Mutating a minibinder against a Ligilactobacillus capsid protein

The target was a capsid protein from Ligilactobacillus: MDLKDRLADCINNNVDLPVKLYQSYMTNKTSPELRIYDLPSTVIDEDYAGNRTEEFIFEIAMRSNDEELINQTLWNISKYISEYDFNLVSQNGSFSFNKLEVTTFPHIVSADTEGNVVYLFDFKITVDTYKESD

The starting minibinder was: DPELERIEAGIAALSARWEGYRAIHFRLVFDSDATDADIDSIGDQIEATFEQIKVLQERKRRVKKANN

Predicted starting complex, target first:
């Protein structure tokens, strides 16, 4: 199920970013760093054939010593993915996009005494996922 | 439903552990002494705990469906 890959590619291709959005964990080695994480999700509904409606929860986090850059970057991503015509298309037919909802605004979660900070925001994507004949 | 309550308690406990590991990770990104191995180790803990939560969430869904 290629939802996270399509999401990351869509953001990298369509938003002007100061650094590439990666799916790996944030480090202390480079700056800025921009990452997307999965959070625990839920299945909303399942039909008799085993087709599901699922909520996937994602988080985009950025670390930098430049808070203006962080705010510009995270708000630009949040605005882009919130557009009413935002859509994701699976390359393998494993999901159909229903909607995306930003659930938190960009906010600080960690800082050091030297001016480095981490901000993040959360959003959820509702998709239909398909079971092959089982 | 006693089984559903046990599953929900397990999810809550694992979620608290997952949040604790995330907090450690966000502190480590400011630690100049943290190695790539330290970051990978906490990332592995976050991922393992997340997978355990997913297993229980799937079991919760199946129990709810069986109760309907």
């Amino acid at each position: 199920m290629d939802l996270k890959d399509r999401l990351a590619d869509c953001i990298n291709n369509n938003v002007d970013l100061p650094v590439k959005l990666y799916q790996s964990y944030m480090t202390n080695k480079t700056s800025p760093e921009l990452r997307i994480y999965d959070l625990p999700s839920t299945v909303i509904d399942e039909d008799y054939a085993g087709n599901r409606t699922e909520e996937f929860i994602f988080e985009i986090a950025m670390r930098s010593n430049d808070e203006e850059l962080i705010n510009q970057t995270l708000w630009n991503i949040s605005k882009y993915i919130s557009e009413y015509d935002f859509n994701l298309v699976s390359q393998n037919g494993s999901f159909s996009f229903n909607k995306l909802e930003v659930t938190t605004f960009p906010h600080i979660v960690s800082a050091d005494t030297e001016g480095n900070v981490v901000y993040l925001f959360d959003f959820k994507i509702t998709v239909d996922t398909y079971k092959e004949s089982d | 439903d006693p089984e559903l309550e046990r599953i929900e308690a397990g999810i809550a406990a694992l979620s608290a552990r997952w949040e604790g590991y995330r907090a450690i990770h966000f502190r480590l990104v400011f630690d100049s002494d943290a190695t790539d191995a330290d970051i990978d180790s906490i990332g592995d803990q976050i991922e393992a705990t997340f997978e355990q939560i997913k297993v229980l969430q799937e079991r919760k869904r199946r129990v709810k469906k069986a109760n309907n």

All structures and binding outcomes here are computational predictions, and none has been measured.

In the first step, Ile53→Val in the binder was predicted to weaken binding. Ile53, on helix 2, had packed against the target's Pro40, and the valine variant could not be placed reliably on the target. Valine is one carbon smaller and may have fallen short of the proline ring. The starting design remained the current lead.

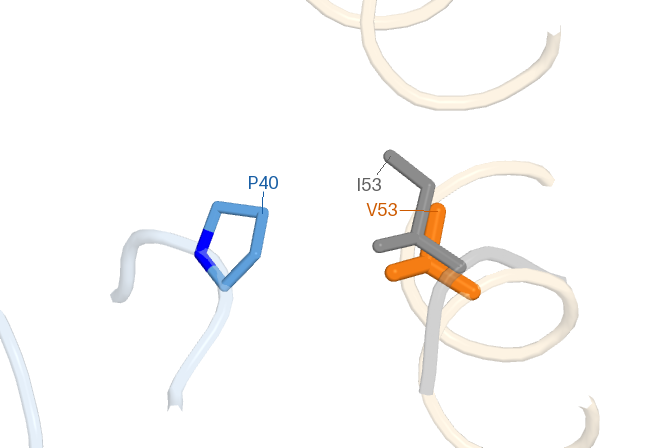
Ile53→Val beside Pro40, with the old side chain in gray, the new one in orange and the target in blue. Dashes in these pictures mark polar contacts in a single prediction; the discussion ignores those that don't recur across predictions.

With Ile46→Asp, modelled affinity fell far below that of the current lead. This helix 2 isoleucine had rested against the target's Tyr25, and no dependable complex emerged after the mutation. A charged aspartate is costly to remove from water, which probably made it a poor partner for the aromatic ring.

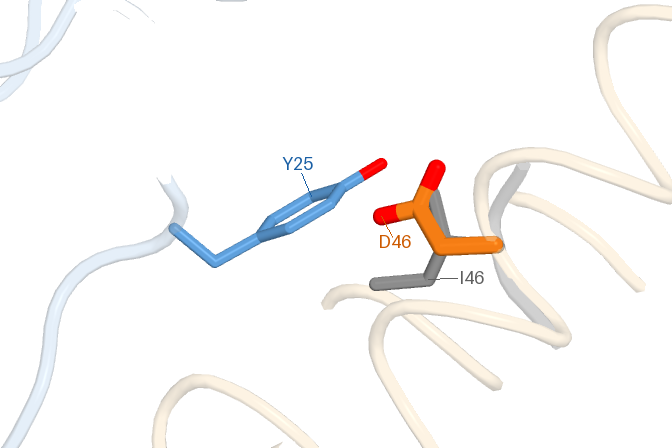
Ile46→Asp near the target's Tyr25, with the variant laid onto the earlier design's pose.

Binding-wise, the Asp31→Leu + Gln57→Arg variant was predicted to be severely impaired. The backbone of Asp31, in the binder's loop, had hydrogen-bonded to the target's Asn28, while Gln57 on helix 2 had bonded to the backbone of the target's Ser41. The variant's placement was uncertain, and the effects of the two mutations could not be separated.

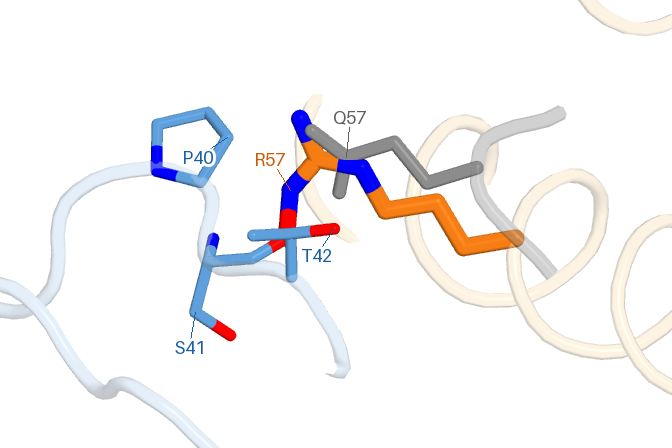
Gln57→Arg beside the target's Pro40, Ser41 and Thr42.

The Arg22→Gly variant's affinity was estimated to be far lower than the current lead's. Arg22 on helix 1 had formed a salt bridge with the target's Glu59, and without it no convincing binding arrangement appeared. Glycine cannot pair with that charge, and its flexibility may also have loosened the helix.

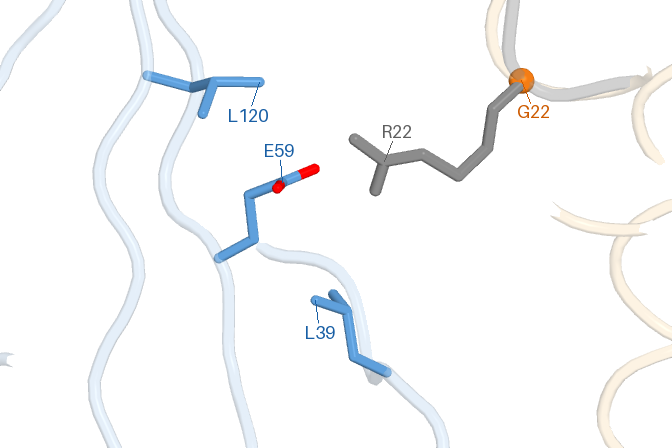
Arg22→Gly overlaid on the earlier design's pose, near the target's Leu39, Glu59 and Leu120.

Arg61→Phe in the binder was predicted to strengthen binding greatly. On helix 2, Arg61 had touched the target's Val43 and formed a salt bridge with Glu46, but it also lay against the target's positively charged Arg52. Phenylalanine packed against Val43, Asp45 and Glu46, and the binder's Phe26 gained contact with the target's Val109. Relief from charge repulsion, together with the ring's packing, apparently outweighed the lost salt bridge. This variant became the current lead.

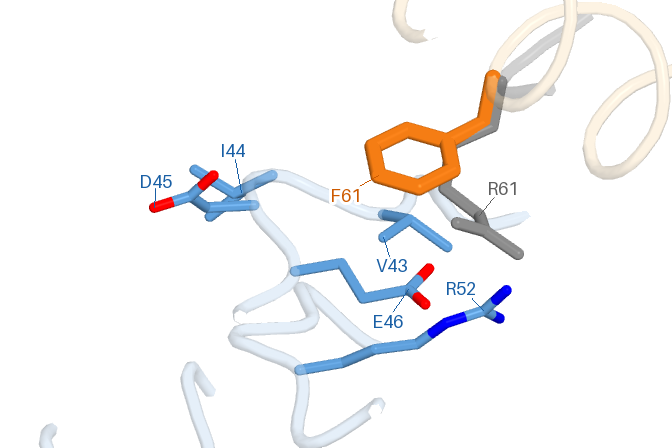
Arg61→Phe among the target's Val43, Asp45, Glu46 and Arg52.

With Phe30→Tyr + Lys65→Arg, computed affinity dropped sharply. On helix 1, Tyr30 kept some of phenylalanine's contacts but lost the target's Ala111, Asn116 and Val117, perhaps because the added hydroxyl did not fit. On helix 2, Arg65 only grazed the target, where lysine had hydrogen-bonded to the backbone of Glu46. The binder's Phe26 also lost its backbone bond to the target's Ser110. Either mutation could have been responsible.

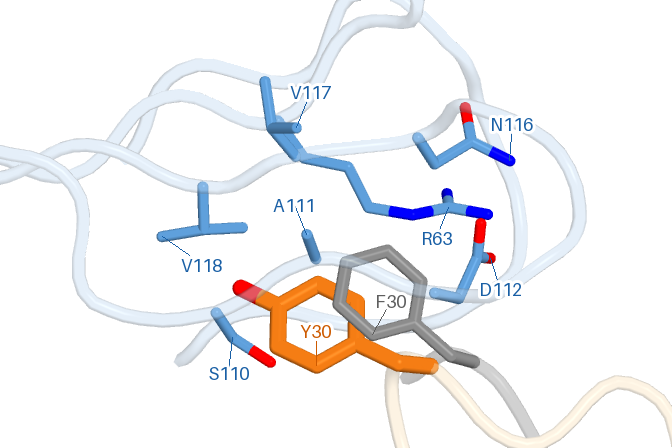
Phe30→Tyr with the target's Arg63, Ser110, Ala111, Asn116 and Val117.

Binding-wise, the Phe26→Ile variant was modelled as heavily impaired. From helix 1, Phe26 had nestled among the target's Tyr37, Val109, Val118 and Leu120, whereas isoleucine merely brushed Ser110. Hydrophobicity alone seemed insufficient for this patch, which probably needed the reach and broad face of the ring.

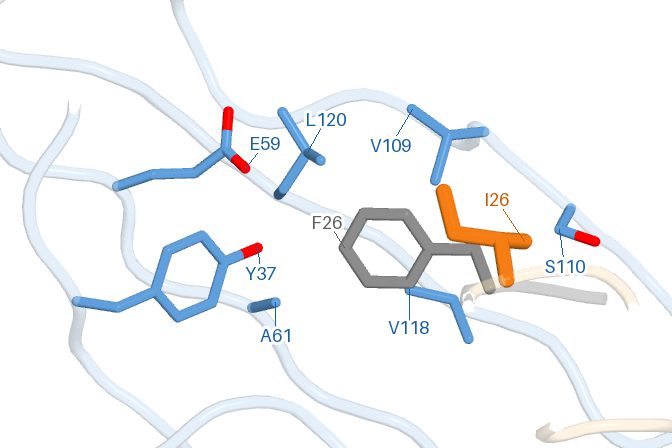
Phe26→Ile with the target's Tyr37, Val109, Ser110, Val118 and Leu120.

The Val29→Tyr + Gly43→Trp variant's affinity was estimated to be much lower than the current lead's. Tyr29 on helix 1 kept valine's contacts with the target's Met26, Thr27 and Arg63, reached Val118, and hydrogen-bonded to Asn28 and Glu33. Trp43 on helix 2 lay against the target's Tyr25, replacing glycine's backbone hydrogen bond to it. These richer contacts did not explain the decline, though either bulky side chain might have introduced strain.

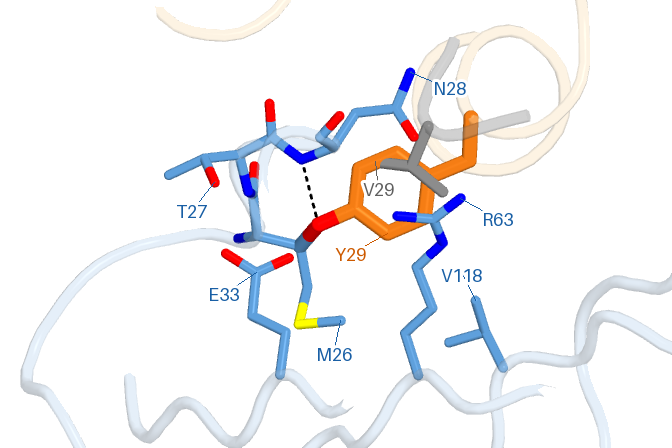
Val29→Tyr with the target's Met26, Thr27, Asn28, Glu33, Arg63 and Val118.

Leu28→Ser + Lys54→Gln in the binder was predicted to strengthen binding. Position 28 on helix 1 only skimmed the target's Asn28, before and after. On helix 2, Lys54 had lacked a stable partner, but glutamine packed against the target's Pro40 and hydrogen-bonded to the backbone and side chain of Ser41. That made the neutral amide the likelier contributor, although it was not tried alone. Both mutations joined Phe61 in the current lead.

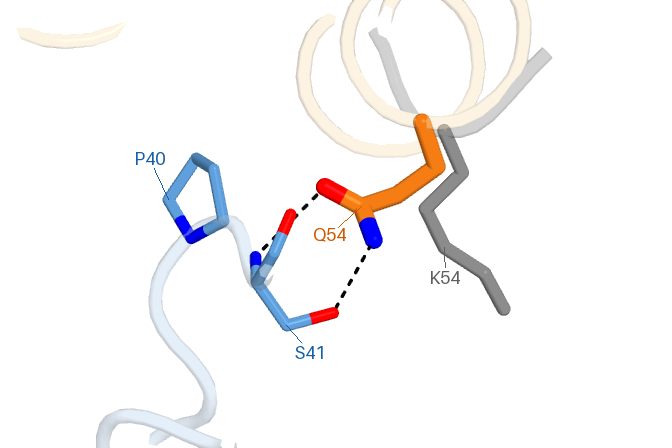
Lys54→Gln beside the target's Pro40 and Ser41.

With Ile46→Tyr, predicted affinity diminished. Tyrosine still touched the target's Tyr25 and also reached Tyr37, but the binder's Ile39 lost contact with the target's Thr27. Together with the aspartate result, this suggested that position 46 suited a nonpolar side chain of moderate size.

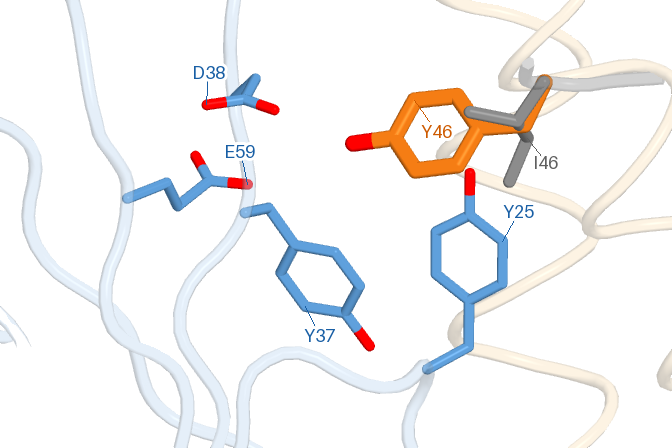
Ile46→Tyr near the target's Tyr25, Tyr37, Asp38 and Glu59.

Binding-wise, the Phe26→Ser + Gly43→Met variant was computed to be far weaker. Ser26 hydrogen-bonded to the target's Ser110 but gave up all the ring's packing, while Met43 settled against the target's Tyr25 and Thr27. The binder's His25 also lost its hold on the target's Tyr25 and Tyr37. Vacating the hydrophobic patch was a plausible cause, as with isoleucine, but methionine's share was unknown.

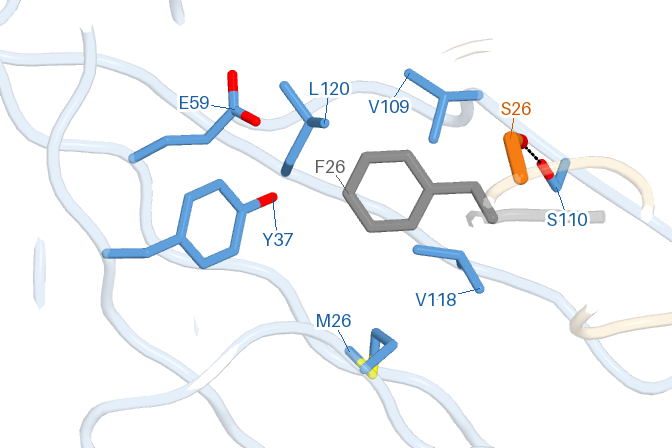
Phe26→Ser with the target's Tyr37, Val109, Ser110, Val118 and Leu120.

The Trp18→Phe variant's affinity was estimated to be close to the current lead's. Both rings, projecting from helix 1, covered the target's Leu39 and Pro40, so the smaller aromatic appeared sufficient. With no clear gain, Trp18 stayed.

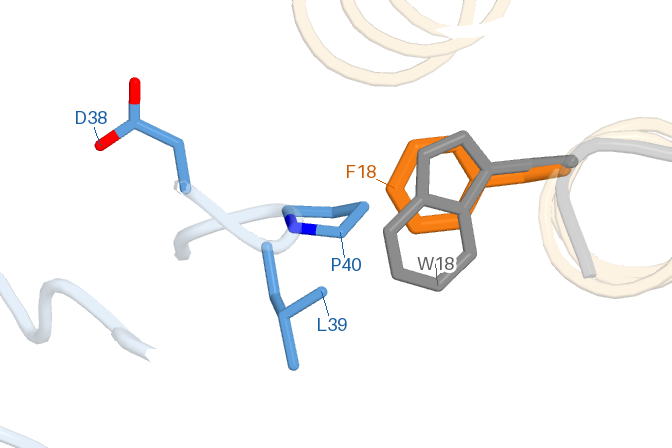
Trp18→Phe beside the target's Asp38, Leu39 and Pro40.

His25→Gln in the binder was predicted to weaken binding greatly. His25 on helix 1 had packed against the target's Tyr25 and Met26 and hydrogen-bonded to Tyr37. Glutamine retained only Tyr25, and other binder contacts with the target's Thr27 and Asn28 disappeared. Histidine's rigid ring probably combined packing and hydrogen bonding in a way the flexible amide could not.

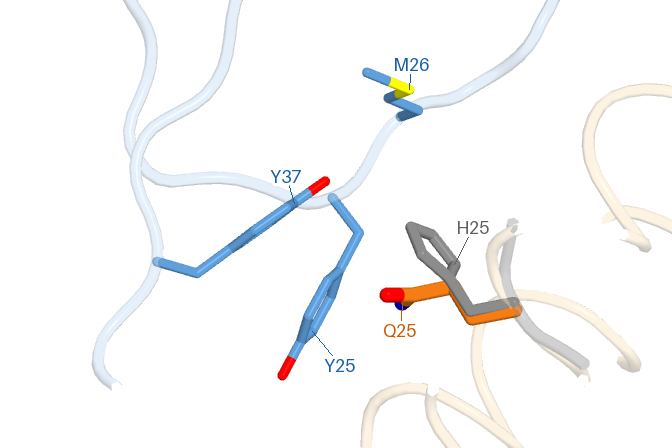
His25→Gln with the target's Tyr25, Met26 and Tyr37.

With Ser32→Gly, modelled affinity fell below the current lead's. This loop serine had only lightly touched the target's Asn28, and glycine made no lasting contact. So small a contact change explained little, though glycine may have made the binder's loop too mobile.

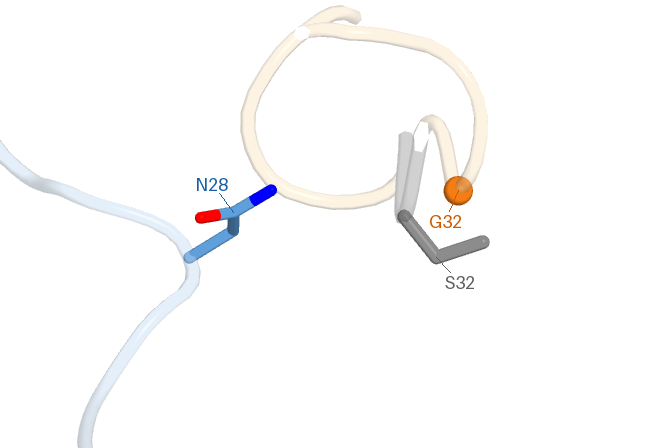
Ser32→Gly near the target's Asn28.

Binding-wise, the Phe30→Leu variant was predicted to be improved. Leucine kept the contacts with the target's Arg63, Ser110, Ala111, Asn116, Val117 and Val118, dropping only Asp112, and the binder's His25 gained packing against the target's Tyr37. A smaller nonpolar side chain may have fitted these strands more comfortably than a ring. Leu30 was carried into the current lead.

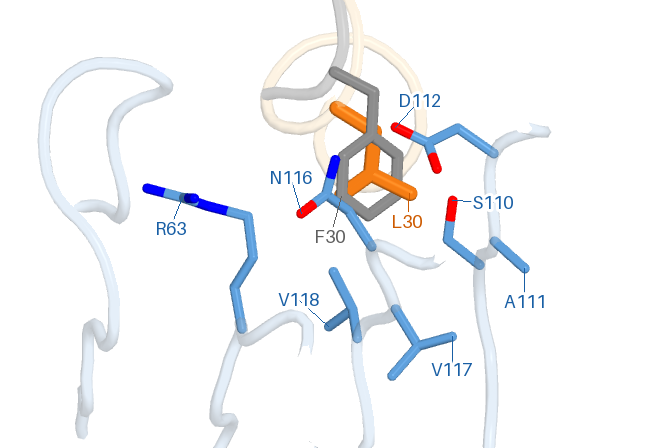
Phe30→Leu with the target's Arg63, Ser110, Asp112 and Val118.

The Val29→Gln variant's affinity was estimated to be lower than the current lead's. Glutamine hydrogen-bonded to the target's Arg63 and the backbones of Met26 and Asn28, but lost valine's contact with Thr27. Backbone bonds from the binder's Phe26 and Ala34 to the target also vanished. The new polar contacts apparently did not repay those losses.

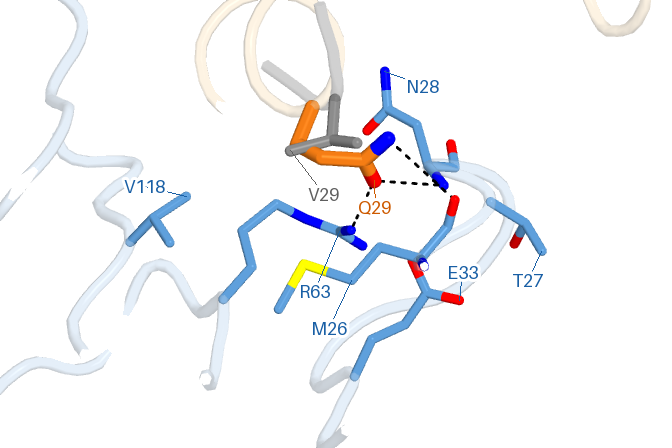
Val29→Gln with the target's Met26, Thr27, Asn28 and Arg63.

Phe26→Leu + Leu30→Arg in the binder was predicted to weaken binding severely. Of the ring's packing partners on the target, Leu26 retained only Val109. Arg30 hydrogen-bonded to the target's Ser110 and Ala111 but no longer touched Arg63, Asn116, Val117 or Val118. Both positions surrendered nonpolar packing, so both may have contributed.

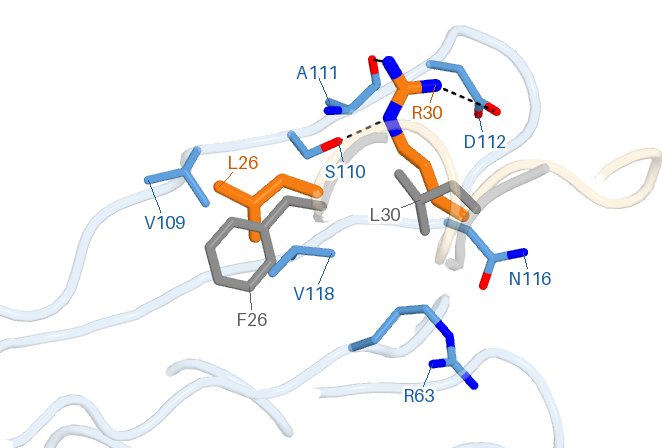
Phe26→Leu + Leu30→Arg with the target's Arg63, Val109, Ser110, Ala111 and Val118.

With Arg22→Gly + Ala34→Ser, computed affinity was greatly diminished. The variant had no trustworthy pose, leaving it unclear whether the backbone bond from loop position 34 to the target's Asn28 survived. Arg22→Gly had already been damaging alone, so losing the salt bridge to the target's Glu59 was again a likely factor.

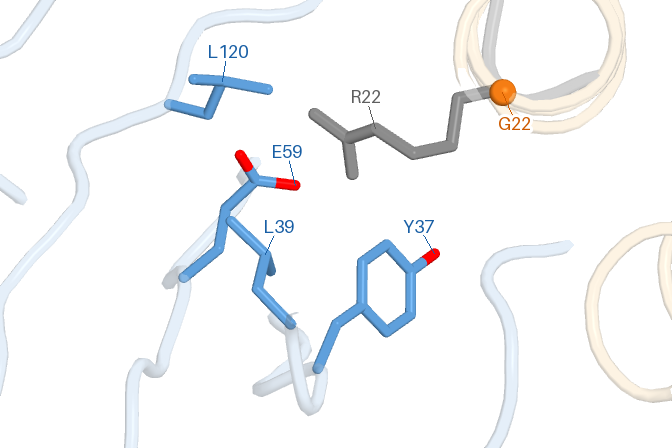
Arg22→Gly overlaid on the earlier design's pose, near the target's Tyr37, Leu39, Glu59 and Leu120.

Binding-wise, the Phe50→Leu variant was predicted to be essentially unchanged. Leucine on helix 2 met the same target residues, Asp38, Leu39 and Pro40, suggesting that nonpolar bulk mattered more here than aromaticity. The current lead kept Phe50.

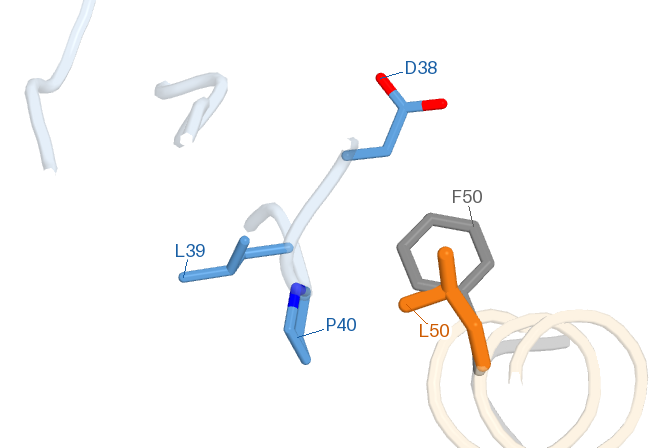
Phe50→Leu beside the target's Asp38, Leu39 and Pro40.

The best design overall carried Leu28→Ser + Phe30→Leu + Lys54→Gln + Arg61→Phe. It had a confidently modelled interface and was predicted to bind far better than the start.

Its sequence was: DPELERIEAGIAALSARWEGYRAIHFRSVLDSDATDADIDSIGDQIEATFEQIQVLQERKFRVKKANN

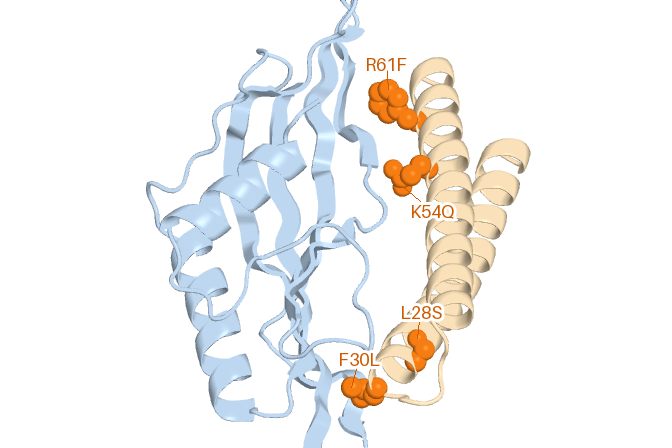
The whole final complex, with the target in pale blue, the binder in pale orange and side chains that differ from the start as orange spheres.

On the binder's helix 1, the predictions favored phenylalanine at 26 for the target's hydrophobic patch around Tyr37, Val118 and Leu120, histidine at 25 for its Tyr25 and Tyr37, and arginine at 22 opposite its Glu59. Compact nonpolar side chains did best at binder positions 29 and 30, valine and leucine respectively, while 18 accepted either tryptophan or phenylalanine.

On helix 2, they favored isoleucines at 46 and 53 against the target's Tyr25 and Pro40, and phenylalanine or leucine at 50. Glutamine at 54, tried only together with serine at 28, appeared to suit the target's Ser41. The clearest gain came from an uncharged ring at binder position 61, where arginine had crowded the target's Arg52.

The predictions argued against glycine at binder positions 22 and 32, aspartate or tyrosine at 46, and giving up the rings at 25 and 26. They also gave little reason to trade snug nonpolar packing for extra hydrogen bonds, since variants that did so were expected to bind more weakly.